Student: How can an antibody grip a helical surface where greasy side chains sit right beside charged ones? That is the problem posed by our target, the LexA repressor from Planctomycetaceae.

The target sequence is MKRLTEKQKSILSFIRVYIAKMGYSPTVREIGNAFGMRSTNGVSDHLKALERKGRLKRIETMPRGIELVEVPLKLRFCGVVE

The starting antibody Fv is VH: QVQLVQSGAEVKKPGASVKVSCKASGYNITSYDTNWMRQAPGQGLEWMGWINLFINLKKYADKFQGRVTFTLDTSISTAYMELSRLRSDDTAVYYCARSSKPYPILDYWGQGTLVTVSS VL: DVVMTQSPLSLPVTLGQPASISCRSSQSLVDSNGNNKLHWYLQKPGQSPQLLIYKGSNRASGVPDRFSGSGSGTDFTLKISRVEAEDVGVYYCMQHSQYPYTFGQGTKLEIK

Folding the sequences together gives this model.
């Protein structure tokens, strides 16, 4: 499992909580707004890095096409894995 | 010790607004959802919505959309619910409660705030 | 909206006797991980609600073991093995499977 940057940890945590609360993934724009990133290319680069590191899967043609890769230890605590 | 302390009872006329405060202690208010419920006299509980600063979103139940606003002041660990264009059927006890993210288990509740709307 | 139907709405019980409260949802509340998105709350007279059972069957901290929750999907039951005076109040089930979150109508437990 590849090491994540602090920014990438924060983005992943945001996505995890967002999906849990809303029932669907955030858009690239919504992630950008949350992290003060003006360019969607910058957000997409982080998402590509997270995908390359095996932490999520992405269907780029879908606005809400982010899917998290399951945590190795199942969510047996019935809460958000942080 | 986790505690939620709400502002005192209010009496309002129809058409007015009310702002109820909910002061949190014993935890970081930005790490949990704050949920709002109400209970009309002699009636059951009704969920109004939640605010979550971690994802910077608010969710309002559809029936309150356009009349309710949730805010947080993190500097004083206080959540607010403002309900506008009050009607007599808005008379209720209003509750705040926290829940863990993302599972809305409402483990600590405020003591309630009676809002009476009458002519 | 997901409708939560409790029965009975009024439950007079003799001290020391068992009590059973039913909660039925208009849609399944179980998620893909097997968790039931349903919780039970007790509102004692003059108090705010308090968490009693979470995820259908788990007792909250400090809740006596005479309280138990069971069921899955659409049908849930709260049982009290021996009712005590302090159990008086209104019991609510709550779902969070869909927005808006909804509560049952409440079951008022009284000592007869």
């Amino acid at each position: 499992m590849k090491r994540l940057t602090e920014k990438q940890k924060s983005i992943l945590s945001f996505i995890r909580v967002y999906i849990a609360k809303m029932g669907y993934s955030p858009t690239v724009r919504e992630i950008g707004n949350a992290f003060g990133m003006r360019s969607t290319n910058g957000v997409s680069d982080h998402l590509k890095a997270l995908e390359r590191k095996g932490r999520l899967k992405r269907i780029e043609t879908m606005p809400r096409g982010i899917e998290l890769v399951e945590v190795p230890l199942k969510l047996r605590f019935c809460g958000v894995v942080e | 010790q986790v505690q939620l302390v709400q502002s005192g009872a209010e009496v309002k006329k129809p058409g007015a607004s009310v702002k109820v405060s909910c002061k949190a202690s014993g935890y970081n208010i930005t790490s949990y959802d704050t949920n709002w419920m109400r209970q009309a006299p002699g009636q059951g509980l009704e969920w109004m919505g939640w605010i979550n600063l971690f994802i910077n979103l608010k969710k309002y139940a559809d029936k309150f959309q356009g009349r309710v606003t949730f805010t947080l002041d993190t500097s004083i660990s206080t959540a607010y619910m403002e309900l506008s264009r009050l009607r007599s059927d808005d008379t209720a006890v209003y509750y705040c409660a926290r829940s863990s993210k993302p599972y809305p288990i409402l483990d600590y509740w405020g003591q309630g705030t009676l809002v009476t709307v009458s002519s | 909206d997901v409708v939560m139907t409790q029965s009975p709405l009024s439950l007079p019980v003799t001290l020391g006797q068992p009590a059973s409260i039913s909660c039925r949802s208009s849609q399944s509340l179980v998620d893909s991980n097997g968790n039931n998105k349903l919780h039970w709350y007790l509102q004692k007279p003059g108090q705010s609600p308090q968490l009693l059972i979470y995820k259908g069957s788990n007792r909250a901290s400090g809740v006596p073991d005479r309280f138990s929750g069971s069921g899955s999907g659409t049908d849930f039951t709260l049982k009290i093995s021996r009712v005590e005076a302090e159990d008086v109040g209104v019991y609510y089930c709550m779902q969070h499977s869909q927005y808006p979150y909804t509560f049952g109508q409440g079951t008022k437990l009284e000592i007869k």

Tutor: Every structure and outcome here is computed by a prediction model, and none comes from a binding measurement. Numbering runs sequentially along each chain. Antibody residues carry VH or VL, and unprefixed residues belong to the target.

Student: At the start, VH D33 forms a salt bridge with K21, and VH F54 rests against S13, F14 and V17. Is binding worse or better with VH D33L and VH F54E?

Tutor: Worse, by prediction, so the starting design remains our reference, the best so far. The mutant has no reliable placement from which to read contacts. Losing a charge pair and putting a carboxylate beside nonpolar residues could each hurt.

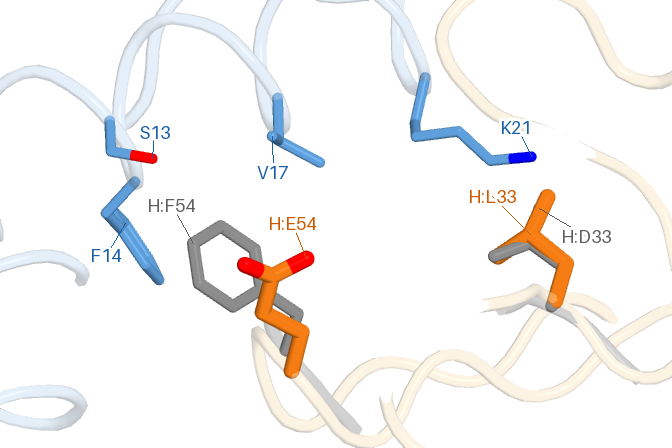
VH D33L and VH F54E laid onto the earlier pose near S13, F14, V17 and K21, with old side chains gray, new ones orange and target residues blue. Each close-up shows one of several predicted models, with close polar atoms joined by dashes; only those that persist from model to model count as bonds in the text.

Student: VH K101 lies against V17, while VH Y103 only grazes C78. With VH K101L and VH Y103I, should we expect the binder to improve?

Tutor: Yes, improvement is expected, and this becomes the reference. In a shifted pose, VH L101 touches V17 and K21, while VH I103 has no steady partner. VL Y101 gains a hydrogen bond to K21, and VH P102 eases off A20. Leucine plausibly suits valine and the hydrocarbon stem of the target's lysine, though either edit could be responsible.

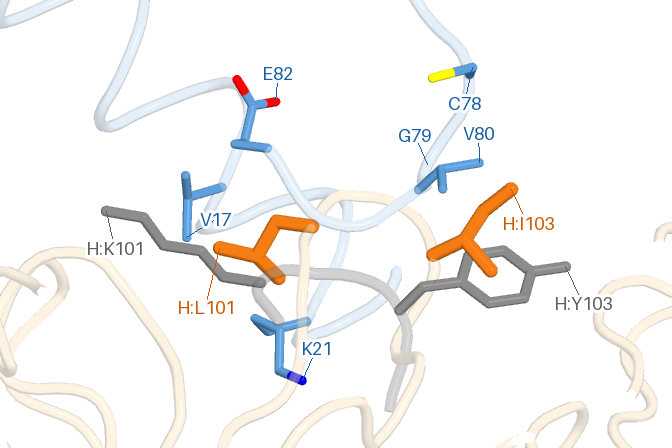
VH K101L and VH Y103I, with V17, K21, C78 and V80.

Student: VH L57 contacts Y18 and M22, and VH S100 has no lasting contact. Do VH L57Y and VH S100T make a better, worse or equivalent binder?

Tutor: A worse binder in the model, so neither is kept. VH Y57 touches M22 but not Y18, and VH L101 loses V17. The ring may fit this spot poorly, although the threonine could also disturb its own loop.

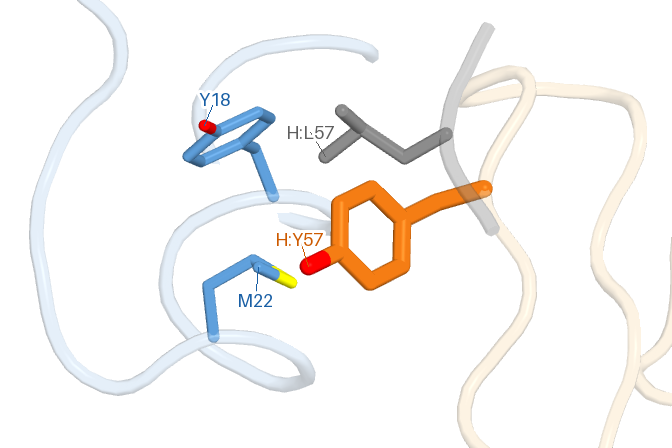
VH L57Y beside Y18 and M22.

Student: Return to VH D33, paired with K21, and VH F54, against S13, F14 and V17. What do VH D33A and VH F54E do to binding?

Tutor: They weaken predicted binding, and the reference stands. The antibody sits differently, with VH A33 making no steady contact and VH E54 reaching only V17. The missing salt bridge and reduced packing are both plausible costs.

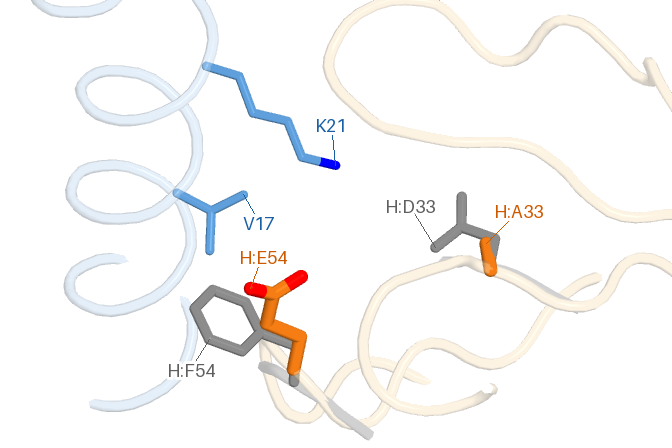
VH D33A and VH F54E near V17 and K21, with the old binder laid onto the new pose.

Student: Neither VH I103 nor VL N33 touches the target consistently. Does the mutant with VH I103N and VL N33L represent an improvement?

Tutor: No, a predicted regression, and both are dropped. The pose moves, but neither new residue finds a partner, so the contacts don't explain the decline.

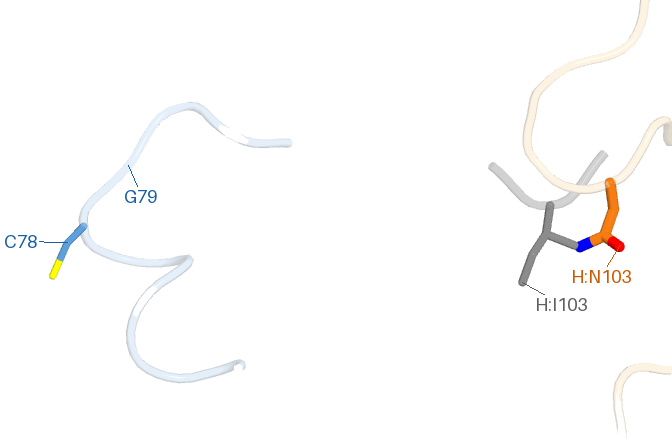
VH I103N, with C78 and G79.

Student: VH W50 leans on K21 and M22, whereas VH I103 and VH Y108 lack steady contacts. Is binding worse or better with VH W50D, VH I103Q and VH Y108F?

Tutor: Far worse, as modelled, so the reference stays. No dependable pose emerges. Removing the tryptophan's broad surface is a natural suspect, but three simultaneous edits leave the cause open.

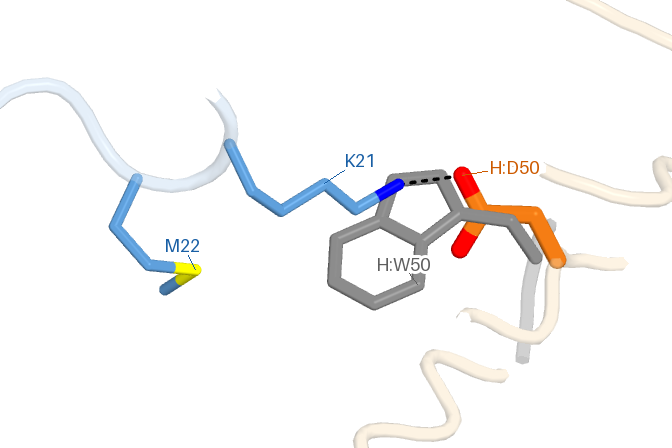
VH W50D beside K21 and M22.

Student: If we introduced VH W50D alone, replacing that ring against K21 and M22, should we expect improvement?

Tutor: No, expect a decline, and the tryptophan stays. VH D50 does form a salt bridge with K21, and the shifted pose brings VH N52 against K21 and VH K59 against M22. VL Y99 trades its hydrogen bond to the K21 backbone for another to that residue, but VL Y101 loses its bond to K21 and VH L101 loses V17. Apparently an added charge pair cannot replace the ring's packing.

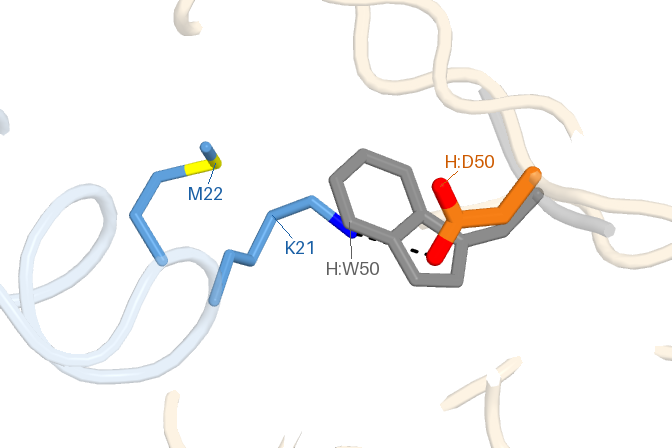
The single edit VH W50D, with K21 and M22.

Student: VH N52 brushes V17, VH L101 contacts V17 and K21, and VL Y99 hydrogen-bonds to the K21 backbone. How do you rate VH N52S, VH L101N and VL Y99L together?

Tutor: About equivalent in the prediction, so the reference is unchanged. The pose adjusts, with VH N101 keeping V17 and hydrogen-bonding to K21. VH S52 and VL L99 only skim K21, and VL Y101 loses its bond there. The new hydrogen bond may offset those lost.

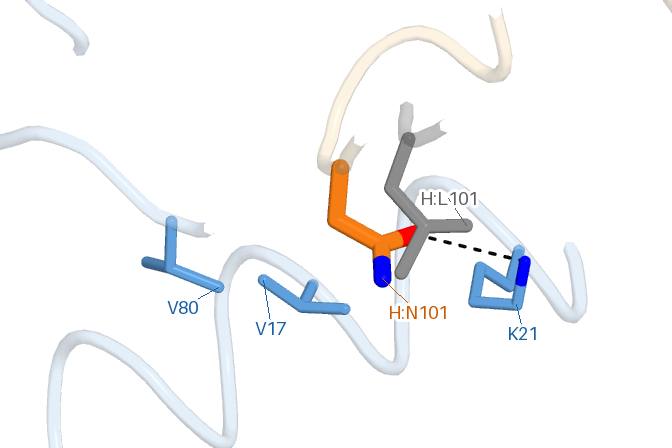
VH L101N, with V17, K21 and V80.

Student: VH I55 nestles among F14, V17, Y18 and K21, and VH L101 meets V17 and K21. What do VH I55E and VH L101Y do to binding?

Tutor: They weaken computed binding sharply and are discarded. The model cannot place this mutant with confidence. Burying a carboxylate in a largely nonpolar spot is probably costly, and the tyrosine might add crowding.

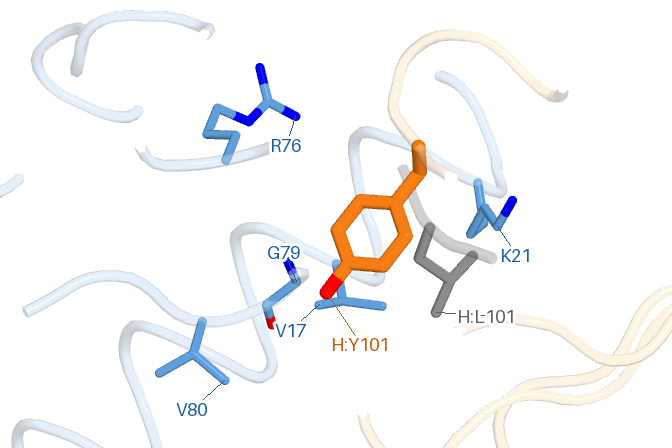
VH L101Y, with V17, K21, R76 and V80.

Student: VH D33 pairs with K21, VH L101 touches V17 and K21, and VL N33 has no regular partner. Are VH D33P, VH L101N and VL N33L an improvement?

Tutor: No, a large predicted regression, with no trustworthy pose, so none carries forward. Proline removes the charge that meets K21 and constrains the backbone. Every mutant lacking VH D33 so far fares worse, though each has other edits too.

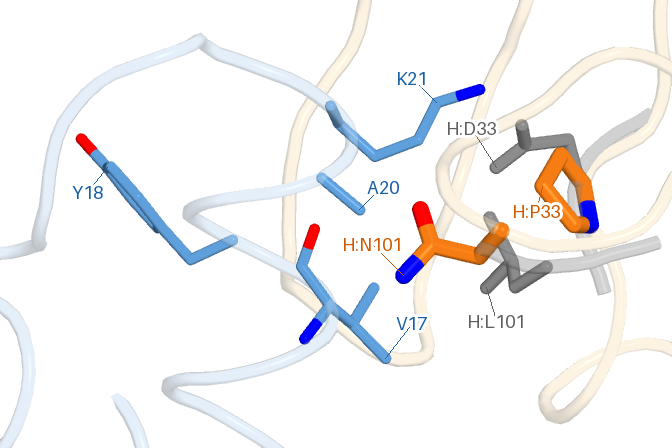
VH D33P and VH L101N laid onto the earlier pose, with V17, Y18, A20 and K21.

Student: VH P102 makes only glancing contact with A20. Is binding worse or better with VH P102L?

Tutor: Better, the model predicts, and this is the new reference. VH L102 settles against R16 and V17 as the pose shifts. That added packing seems to outweigh two losses at K21, the contact from VH L101 and the hydrogen bond from VL Y101.

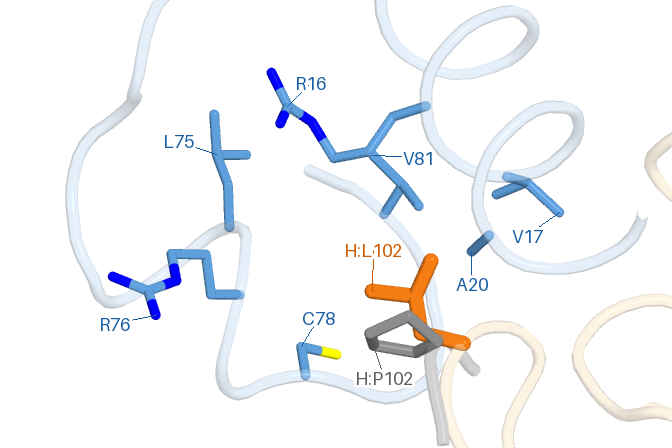
VH P102L, with R16, V17, A20 and nearby target residues.

Student: VH L57 still lies against Y18 and M22, and VL N33 has no steady contact. Should we expect improvement from VH L57R and VL N33Q?

Tutor: Yes, expect improvement, and both enter the reference. In a shifted pose, VH R57 keeps both contacts and hydrogen-bonds to Y18 and Y24, despite the like charge of R64 nearby. VH I55 gains M22, while VL Q33 merely grazes E70. Arginine's long stem and polar tip offer a likely explanation, but the edits aren't separated here.

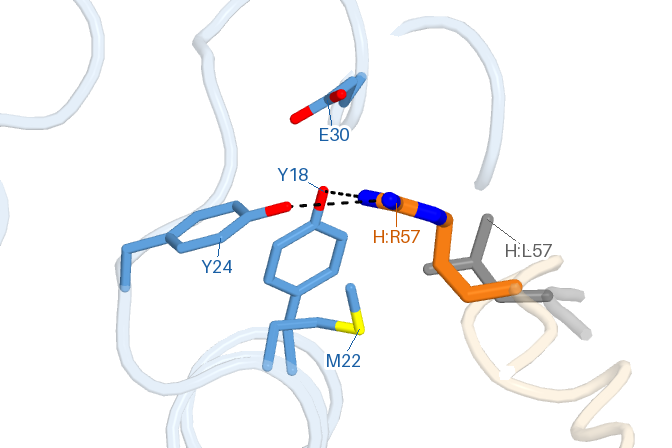
VH L57R, with Y18, M22, Y24 and E30.

Student: Now VH N52 brushes V17 and K21, VH L102 contacts R16 and V17, and VL Q33 grazes E70. Evaluate VH N52S with the reversions VH L102P and VL Q33N: better, worse or equivalent?

Tutor: A better binder by prediction, and it becomes the reference. The pose moves again, so that VH P102 rests on V17 and VH L101 regains K21. VH S52 has no steady contact, and VL N33 lightly touches L73 and R76. Leucine's earlier advantage over proline may depend on the surrounding residues and pose, or the other edits may compensate for its loss.

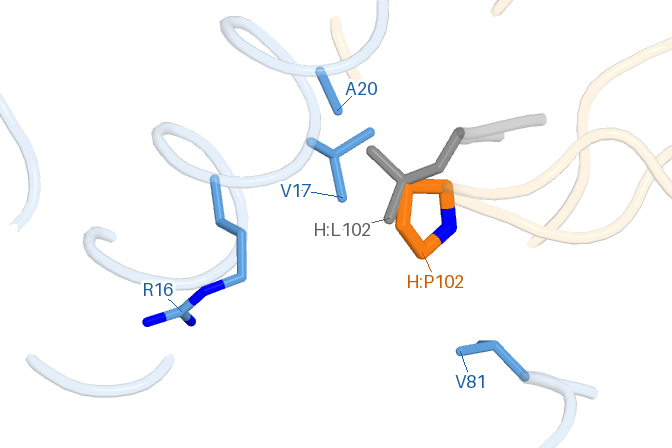
VH L102P, with R16, V17, A20 and V81.

Student: VH F54 covers S13, F14 and V17, while VL Y101 now just skims K21. What do VH F54V and VL Y101N do to binding?

Tutor: They greatly weaken modelled binding, so the reference holds. After a shift in pose, VH V54 reaches only V17, and VL N101 has no stable contact. Valine is nonpolar too, which suggests that size matters at this position, although the VL edit may share the blame.

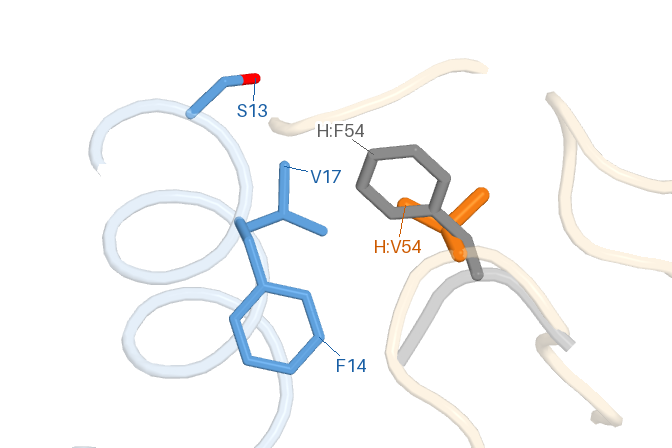
VH F54V beside S13, F14 and V17.

Student: VH F54 has those same partners, VH N56 has no steady one, and VH R57 hydrogen-bonds to Y18 and Y24 while touching M22. Is the mutant with VH F54E, VH N56G and VH R57L an improvement?

Tutor: No, a large regression is predicted. In the shifted pose, VH E54 touches V17, hydrogen-bonds to S13 and forms a salt bridge with R76, and VH L57 contacts Y18 and M22. VH I103 gains L75, and VH I105 and VH D107 gain F77, while VH L101 loses K21. These additions apparently cannot make up for losing the ring against F14 and the bonds to the target's tyrosines. Glycine may also loosen the loop.

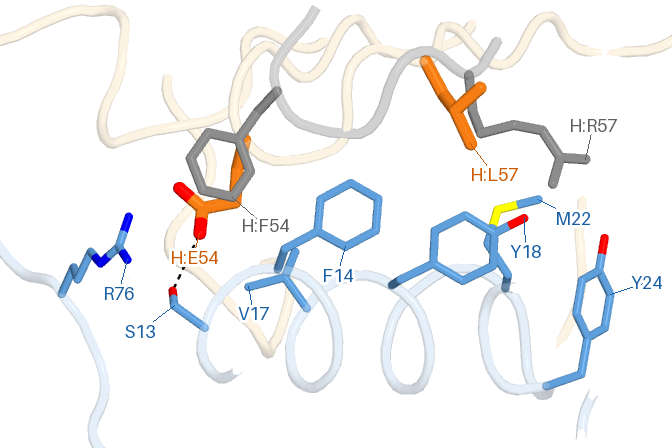
VH F54E and VH R57L, with S13, F14, V17, Y18, M22, Y24 and R76.

Student: Which design comes out best overall?

Tutor: The current reference, which differs from the start by VH N52S, VH L57R, VH K101L and VH Y103I, with VL unchanged. It is predicted to be far better than the starting antibody, and its interface is modelled with confidence.

Its sequence is VH: QVQLVQSGAEVKKPGASVKVSCKASGYNITSYDTNWMRQAPGQGLEWMGWISLFINRKKYADKFQGRVTFTLDTSISTAYMELSRLRSDDTAVYYCARSSLPIPILDYWGQGTLVTVSS VL: DVVMTQSPLSLPVTLGQPASISCRSSQSLVDSNGNNKLHWYLQKPGQSPQLLIYKGSNRASGVPDRFSGSGSGTDFTLKISRVEAEDVGVYYCMQHSQYPYTFGQGTKLEIK

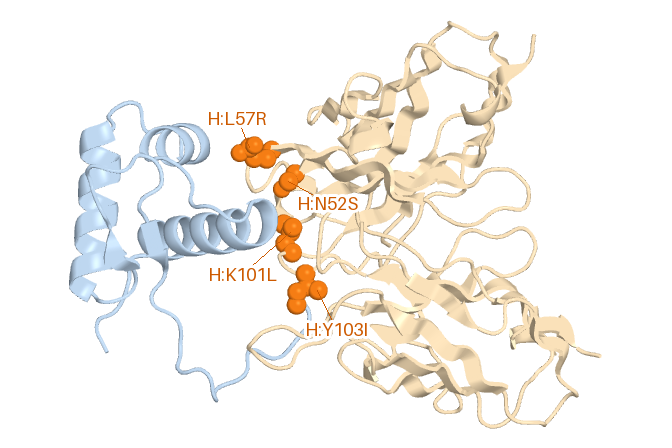
The whole final complex, with the target pale blue, the binder pale orange and side chains that differ from the start as orange spheres.

Student: So what does this target want from a binder?

Tutor: The predictions favor nonpolar cover over the helical face formed by F14, V17, Y18, K21 and M22. That means large rings at VH W50 and VH F54, aliphatic side chains at VH I55 and VH L101, and VH P102 against V17. They also favor well-placed polar partners: VH D33 for the charge of K21, VL Y99 for its backbone, and VH R57 for Y18 and Y24.

They disfavor removing the acid at VH D33, shrinking VH F54, or putting acids in place of VH W50, VH F54 or VH I55, though of these only the tryptophan's replacement is seen in isolation. On this surface, a new salt bridge appears to be a poor trade for established aromatic packing.